Designing a minibinder against dihydroneopterin triphosphate 2'-epimerase

Our target is dihydroneopterin triphosphate 2'-epimerase from Ectothiorhodospiraceae.

Here is the target sequence: MDPAQSVLINSSAQVDASRIHIKDLRLRTYVGFNKEEQEKRQDVVINIIIDYDALKAAQSDHPDDALNYKTITKQVIELVENNRFLLLEKLVHDILALALAHKAANVVEVEVDKPHALRFSDSVSLTMRGRRGDS

And here is the minibinder we start from: GETEEEREEREKYLARLYEYGREFREARRRYREALKEDFESPEEKEYRVERAYKIMESRMKTFKNAVKLAKAFVPSFTDEEMDRIYEEVTRPQ

Here is the predicted structure of the unmutated complex.
């Protein structure tokens, strides 16, 4: 190894904030209180932004210090596809609560978009943001 | 060897792929029907055809996402297998 290749970036850089964005997760579920909406599944587009302290994981390189976004995604899929929702508020809230149950998640913002829900607009979306309460 | 748990997971995601594929095909069929159908007015036809097309497009995006998720969560799915399923589902009639 030559000297130029042995130069390592010191990991003392300061990280003020970090977030993971689960982008445009597309699922199908029953959402809506109209009779037709209760009989046919609709596409929903889900965006989940999770603020967490990535510095600990970045410095330790230890999996237990990282936010497990793959597990969160899998849990969201199971929640959304295996349930029925009369209200968009319930759907968004349940996803938010699920993500916030993960101890590493400090602040979570969830947006769920119902494409083509209105005749004269492209979609309707609802966004909720929440944070973990102290124990 | 594949464990029983891994086999069950694979079957679940495979079924999910074909269900979403069927829903895309249904949306495509409805779009093709809208092209041929008579509506109350030319303006209503234009709206109905455009809406049916957008729904079909949304189902296609959702199916593509389902393929990506299956590959991400089921290591035993090969790219070749996923490509064959994708082609089977999306093939024009």
């Amino acid at each position: 190894m030559d000297p130029a290749q042995s130069v390592l970036i010191n990991s003392s850089a300061q990280v003020d904030a970090s977030r993971i964005h689960i982008k445009d997760l597309r699922l199908r579920t029953y959402v809506g209180f109209n009779k037709e909406e209760q009989e046919k599944r609709q596409d929903v587009v889900i965006n989940i932004i999770i603020d967490y302290d990535a510095l600990k994981a970045a410095q330790s390189d230890h999996p237990d210090d990282a936010l497990n976004y793959k597990t969160i995604t899998k849990q969201v899929i199971e929640l959304v596809e295996n349930n029925r929702f009369l209200l968009l508020e319930k759907l968004v809230h349940d996803i938010l609560a699920l993500a916030l149950a993960h101890k590493a998640a400090n602040v979570v913002e969830v947006e769920v978009d119902k494409p083509h829900a209105l005749r004269f607009s492209d979609s309707v979306s609802l966004t909720m943001r929440g944070r973990r309460g102290d124990s | 060897g594949e464990t029983e748990e891994e086999r069950e997971e694979r079957e679940k995601y495979l079924a999910r792929l074909y269900e979403y594929g069927r829903e895309f095909r249904e949306a495509r069929r409805r779009y093709r029907e809208a092209l041929k159908e008579d509506f109350e007015s030319p303006e209503e036809k234009e709206y109905r055809v455009e809406r049916a097309y957008k729904i079909m497009e949304s189902r296609m995006k959702t199916f593509k996402n389902a393929v990506k998720l299956a590959k991400a969560f089921v290591p035993s799915f090969t790219d070749e297998e996923m490509d064959r399923i994708y082609e089977e589902v999306t093939r024009p009639q």

Every structure and every effect on binding that follows is computed, not measured.

We begin with R16D, in the binder's first helix. In silico, this variant's affinity falls far below that of the starting design, our reference until something betters it. Binder R16 lies against target E81 and forms a salt bridge with it. Aspartate puts a negative charge beside that same glutamate, so an attraction probably becomes a repulsion.

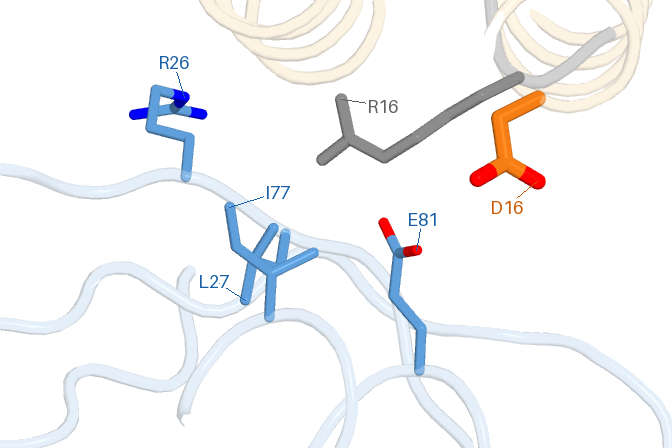
R16D near target R26, L27, I77 and E81, with the old side chain in gray, the new one in orange and target residues in blue. The close-ups each come from a single predicted structure, whose polar contacts are dashed; a bond that most other predictions lack is treated as absent in the text.

Next comes R16P+R51K, with a mutation in each of the first two helices. This variant shows far poorer predicted binding. In the reference, binder R16 pairs with target E81, and binder R51 hydrogen-bonds to the backbone of target H116. The variant cannot be placed reliably on the target. Proline removes a charge and tends to disrupt helices, but this pair alone cannot tell us which mutation is responsible.

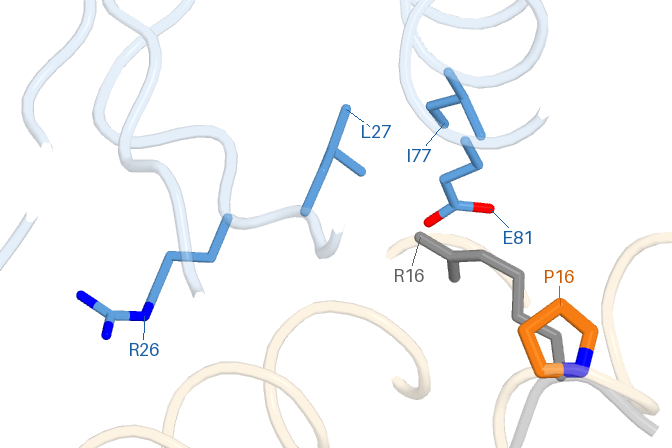
R16P, with the variant laid onto the earlier design's pose, near target R26, L27, I77 and E81.

Should the binder carry R51K alone, its affinity is expected to hold steady. The lysine gives up the hydrogen bond to target H116 and finds no lasting partner. That bond therefore looks dispensable, which points to the proline as the trouble in the previous pair. We keep the starting design.

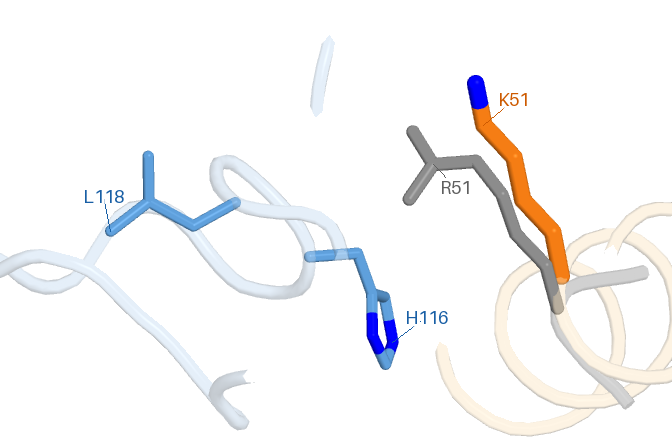
R51K with target H116 and L118.

Under L69E, further along the second helix, modelled binding is impaired. Binder L69 rests against target L25 and I77, both hydrophobic. Glutamate keeps only the I77 contact, and elsewhere binder E23 stops lying against target R28. A likely cost is bringing a charge into a nonpolar patch. The leucine stays.

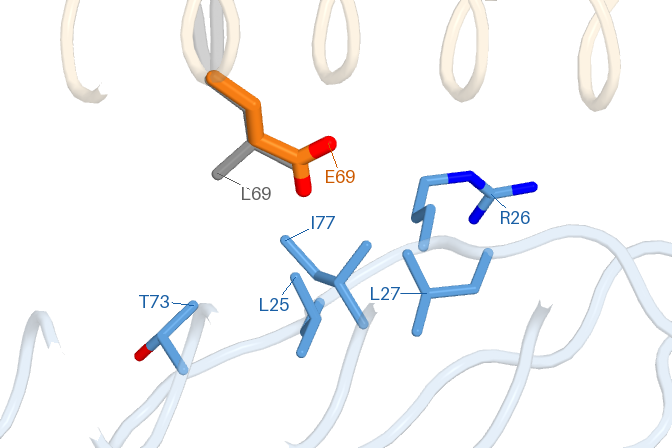
L69E among target L25, R26, L27, T73 and I77.

The S58I variant, also changed in the second helix, probably binds better, according to the prediction. Binder S58 hydrogen-bonds to target R26 and D43, whereas isoleucine nestles against target D43, P115 and H116. Nearby, binder T62 loses its hydrogen bonds to target R26 and D43 and its contact with target R28, and binder K61 comes near the like charge of target R26. The new packing seems to outweigh all of that, and S58I becomes the reference.

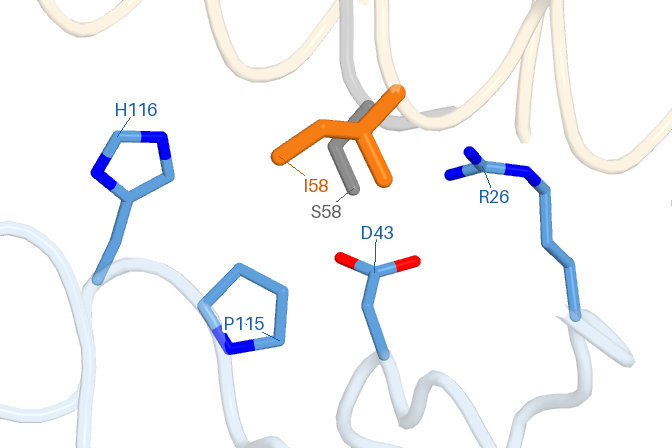
S58I with target R26, D43, P115 and H116.

On that background we try R16L. Computed affinity declines sharply relative to the reference. Leucine still touches target E81 but cannot form a salt bridge, and binder E19 now sits close to that acid too. Simply covering the glutamate appears to be a poor substitute for pairing with its charge.

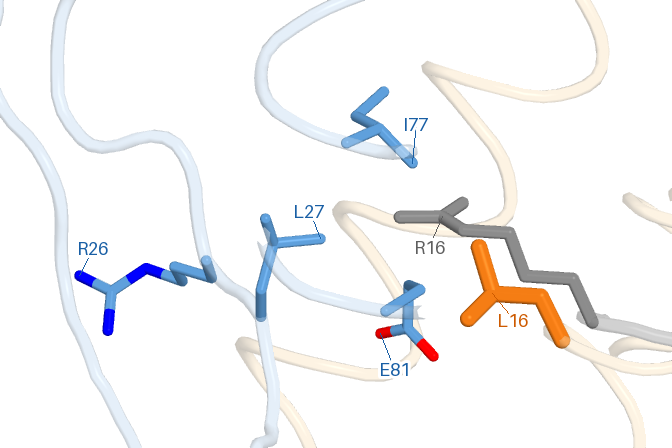
R16L near target R26, L27, I77 and E81.

The E9R variant, changed early in the first helix, shows much poorer predicted binding. Binder E9 forms a salt bridge with target K74. With arginine there, no dependable arrangement of the complex emerges, so we cannot read the new contacts. Facing a lysine with another positive charge is a plausible cause.

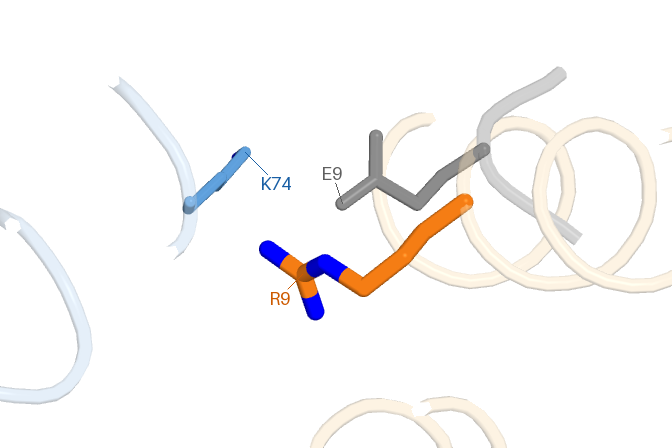
E9R with target K74.

Should the binder carry E23R, its predicted affinity will fall steeply. Binder E23 lies along target R28 and makes a salt bridge with it. Again the variant's placement is uncertain, so we can only infer that reversing the charge sets arginine against arginine. The reference still carries S58I alone.

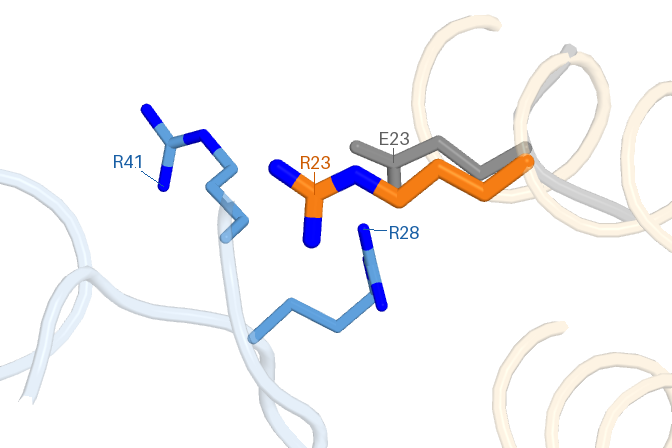
E23R, with the variant laid onto the earlier design's pose, near target R28 and R41.

Under I55T, in the second helix, computed binding is preserved. Binder I55 has no consistent contact with the target, and threonine only grazes target H116. A salt bridge appears between binder K54 and target D122 without a clear benefit. This position seems peripheral, and we do not carry the mutation forward.

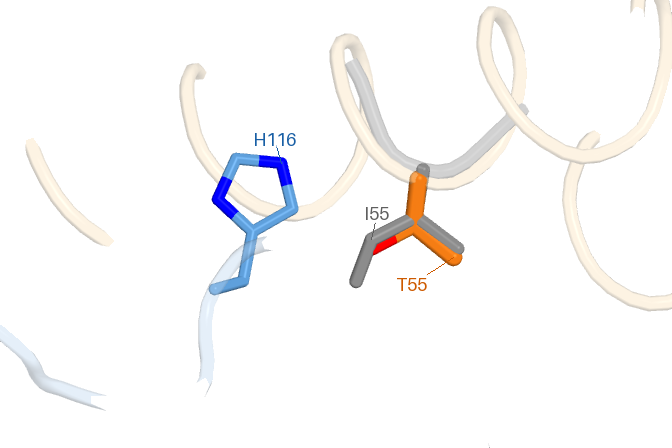
I55T beside target H116.

Now take Y13W+E23D, both in the first helix. This variant is predicted to bind the target better. Binder Y13 brushes target K74, while the tryptophan brushes target I77. At binder position 23, the shorter aspartate retains both the close contact and the salt bridge with target R28. Elsewhere, the backbone of binder A72 regains a hydrogen bond to target K70 that the starting design has. These modest shifts do not clearly explain the gain, and neither mutation can take the credit alone. Both join S58I in the reference.

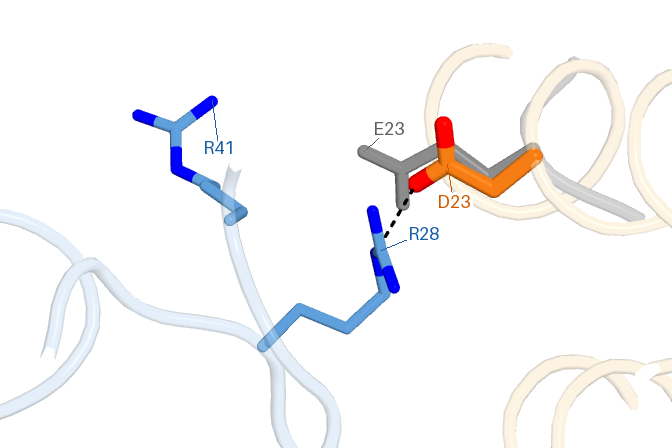
E23D with target R28 and R41.

We turn to R16Y. In silico, its affinity drops far below that of the new reference. Tyrosine leans on target E81, but the salt bridge is gone. Binder W13 settles against target I77 and binder D23 gains a salt bridge to target R41, while binder E9 approaches the like charge of target E78. As with leucine, the missing positive charge is the likeliest explanation, and we keep arginine.

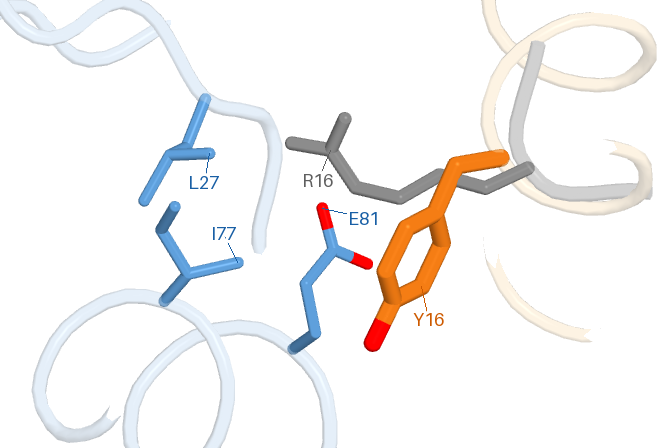
R16Y near target L27, I77 and E81.

The N65Q variant, changed in the second helix, shows better modelled binding. Binder N65 touches target R26 and hydrogen-bonds to its backbone. Glutamine carries the same amide one carbon further out. It keeps those contacts, adds a hydrogen bond to the backbone of target D24, and lies against target L25, which binder L69 stops touching. The extra reach probably lets the amide engage more of the exposed backbone along this target strand. N65Q enters the reference.

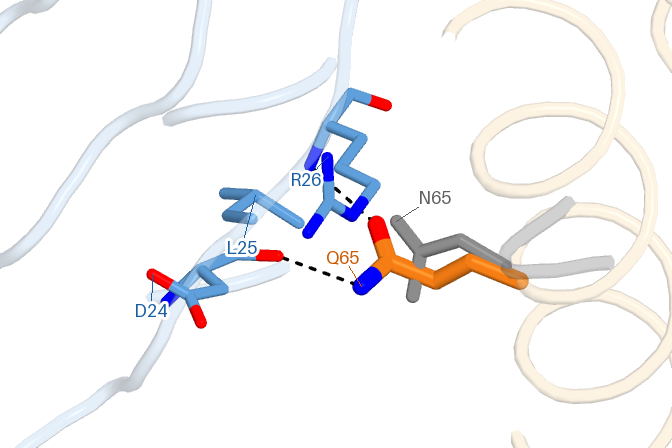
N65Q alongside target D24, L25 and R26.

Should the binder carry I58H, its affinity is predicted to stay about level. Binder I58 now rests on target D43 and P115. Histidine keeps both, reaches target H116 and hydrogen-bonds to target R26. Meanwhile binder I55 replaces binder K54 against target H116, and binder E9 nears target E78. The added contacts bring no evident net gain, so isoleucine stays.

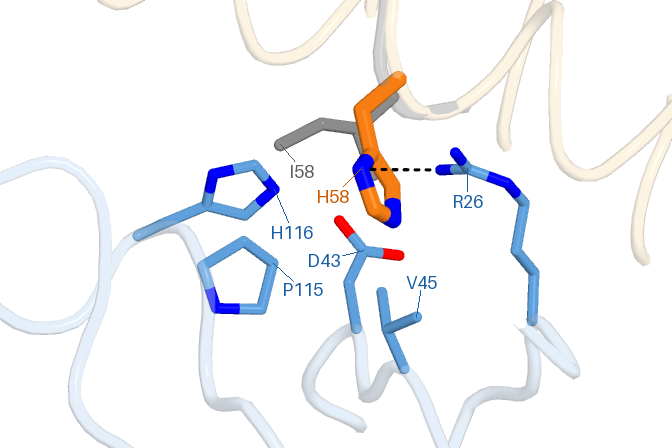
I58H among target R26, D43, V45, P115 and H116.

Under R59K, at the neighbouring position, predicted binding is severely impaired. Binder R59 forms a salt bridge with target D43 and lies against both that residue and target R28, despite the latter's positive charge. Lysine keeps the salt bridge and the nearby like charge but loses the snug fit. Binder Y20 also loses its packing with target L27 and E81 and its hydrogen bond to the backbone of target R28. New contacts, including a salt bridge from binder E19 to target R28, do not compensate. Arginine's flat guanidinium group may support this whole region in a way that charge alone cannot.

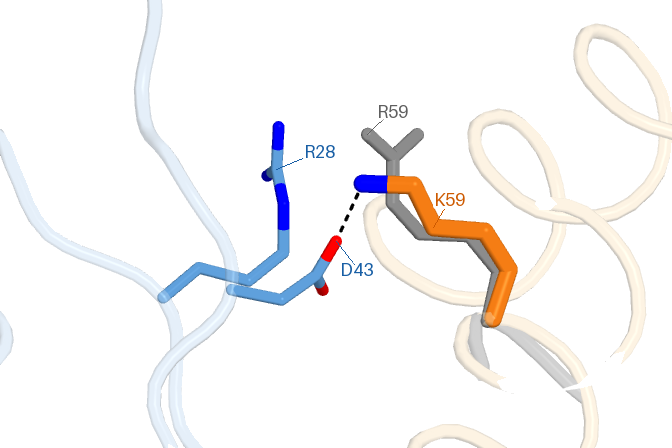
R59K with target R28 and D43.

The R30S+A72Y variant probably binds worse, going by the calculation. Serine removes binder R30's positive charge from beside target K40 and makes no stable contact itself. Tyrosine at binder position 72 lies against target K70, but the backbone hydrogen bond to that lysine disappears. Binder Y20 also loses packing with target L27 and E81. We cannot separate the effects of the two mutations, and neither is kept.

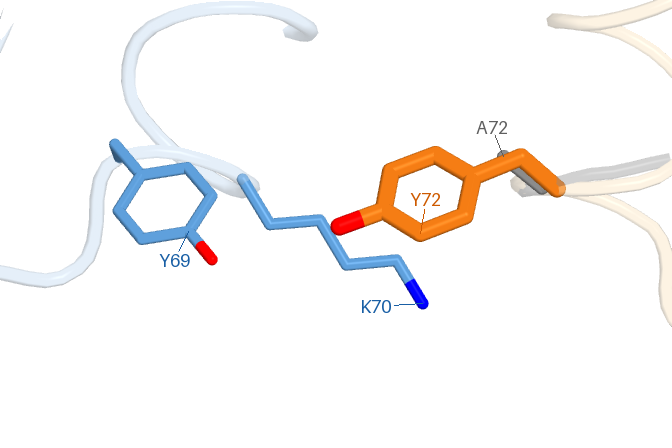
A72Y beside target Y69 and K70.

With I58V, computed affinity is on par with the reference. The smaller valine keeps isoleucine's contact with target D43 and loses the one with target P115. Together with the histidine result, this suggests that the site accepts several shapes and that touching target P115 is not essential. The reference is unchanged.

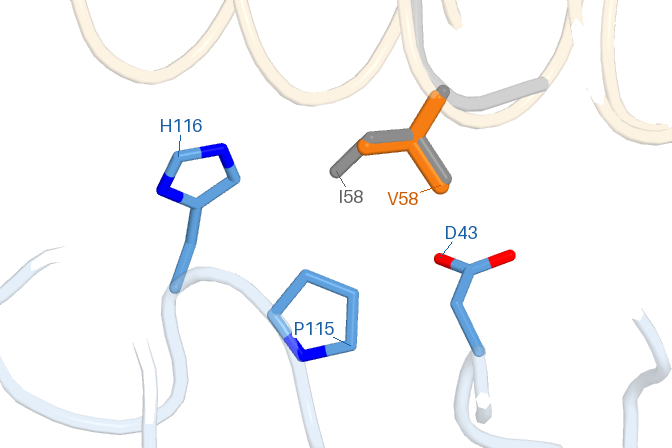
I58V with target D43, P115 and H116.

The R16K variant shows poorer predicted binding. Like arginine, lysine touches target E81 and forms a salt bridge with it, so the direct contacts do not explain the decline. Elsewhere, binder Y20 leaves target L27 and binder E9 nears target E78. The loss is milder than with the other replacements here, which suggests that positive charge matters most and that arginine's reach or shape adds something further. We retain arginine.

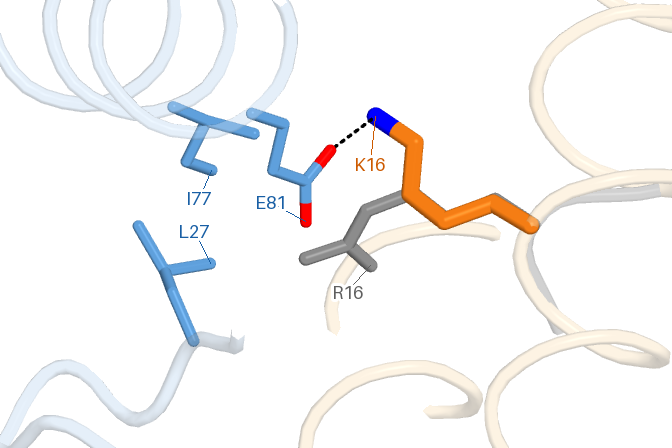
R16K near target L27, I77 and E81.

The best design overall is therefore Y13W+E23D+S58I+N65Q. It is predicted to bind far better than the starting design, and its interface is modelled with confidence.

Here is its sequence: GETEEEREEREKWLARLYEYGRDFREARRRYREALKEDFESPEEKEYRVERAYKIMEIRMKTFKQAVKLAKAFVPSFTDEEMDRIYEEVTRPQ

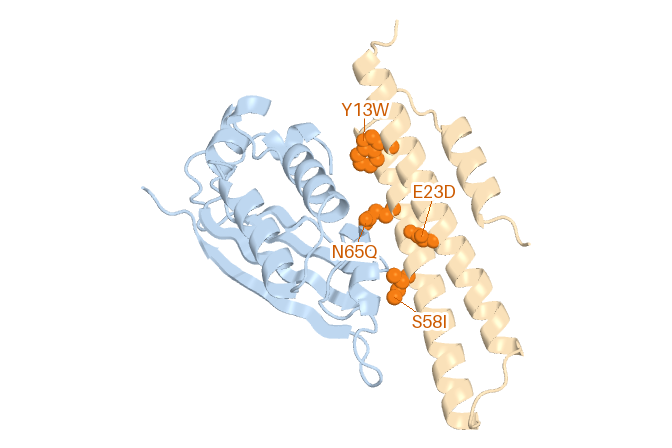
The whole final complex, with the target in pale blue, the binder in pale orange and the side chains that differ from the start as orange spheres.

So what does this target want from a binder? Along the first helix, the predictions favor matched charges: an acid at binder position 9 for target K74, arginine at 16 for target E81, and an acid at 23 for target R28. Aspartate at 23 is favored together with tryptophan at 13, though their separate contributions are unknown. Binder Y20 is never mutated, but it meets target L27, R28 and E81, and it loses contacts in several variants with weaker predicted binding.

Along the second helix, the predictions favor shape and reach. Binder position 58 does well with a side chain that fits against target D43, whether isoleucine, valine or histidine. Position 59 calls for arginine against target R28 and D43, position 65 for glutamine reaching the backbone of target D24 and R26, and position 69 for a nonpolar residue such as leucine beside target I77. Binder positions 51 and 55 tolerate the changes tried.

What the predictions disfavor is reversing a paired charge, putting a neutral residue at binder position 16, placing an acid at 69, or combining R30S with A72Y. They also caution against treating lysine as a stand-in for arginine: that swap is computed to be harmless at binder position 51, costly at 16 and very costly at 59.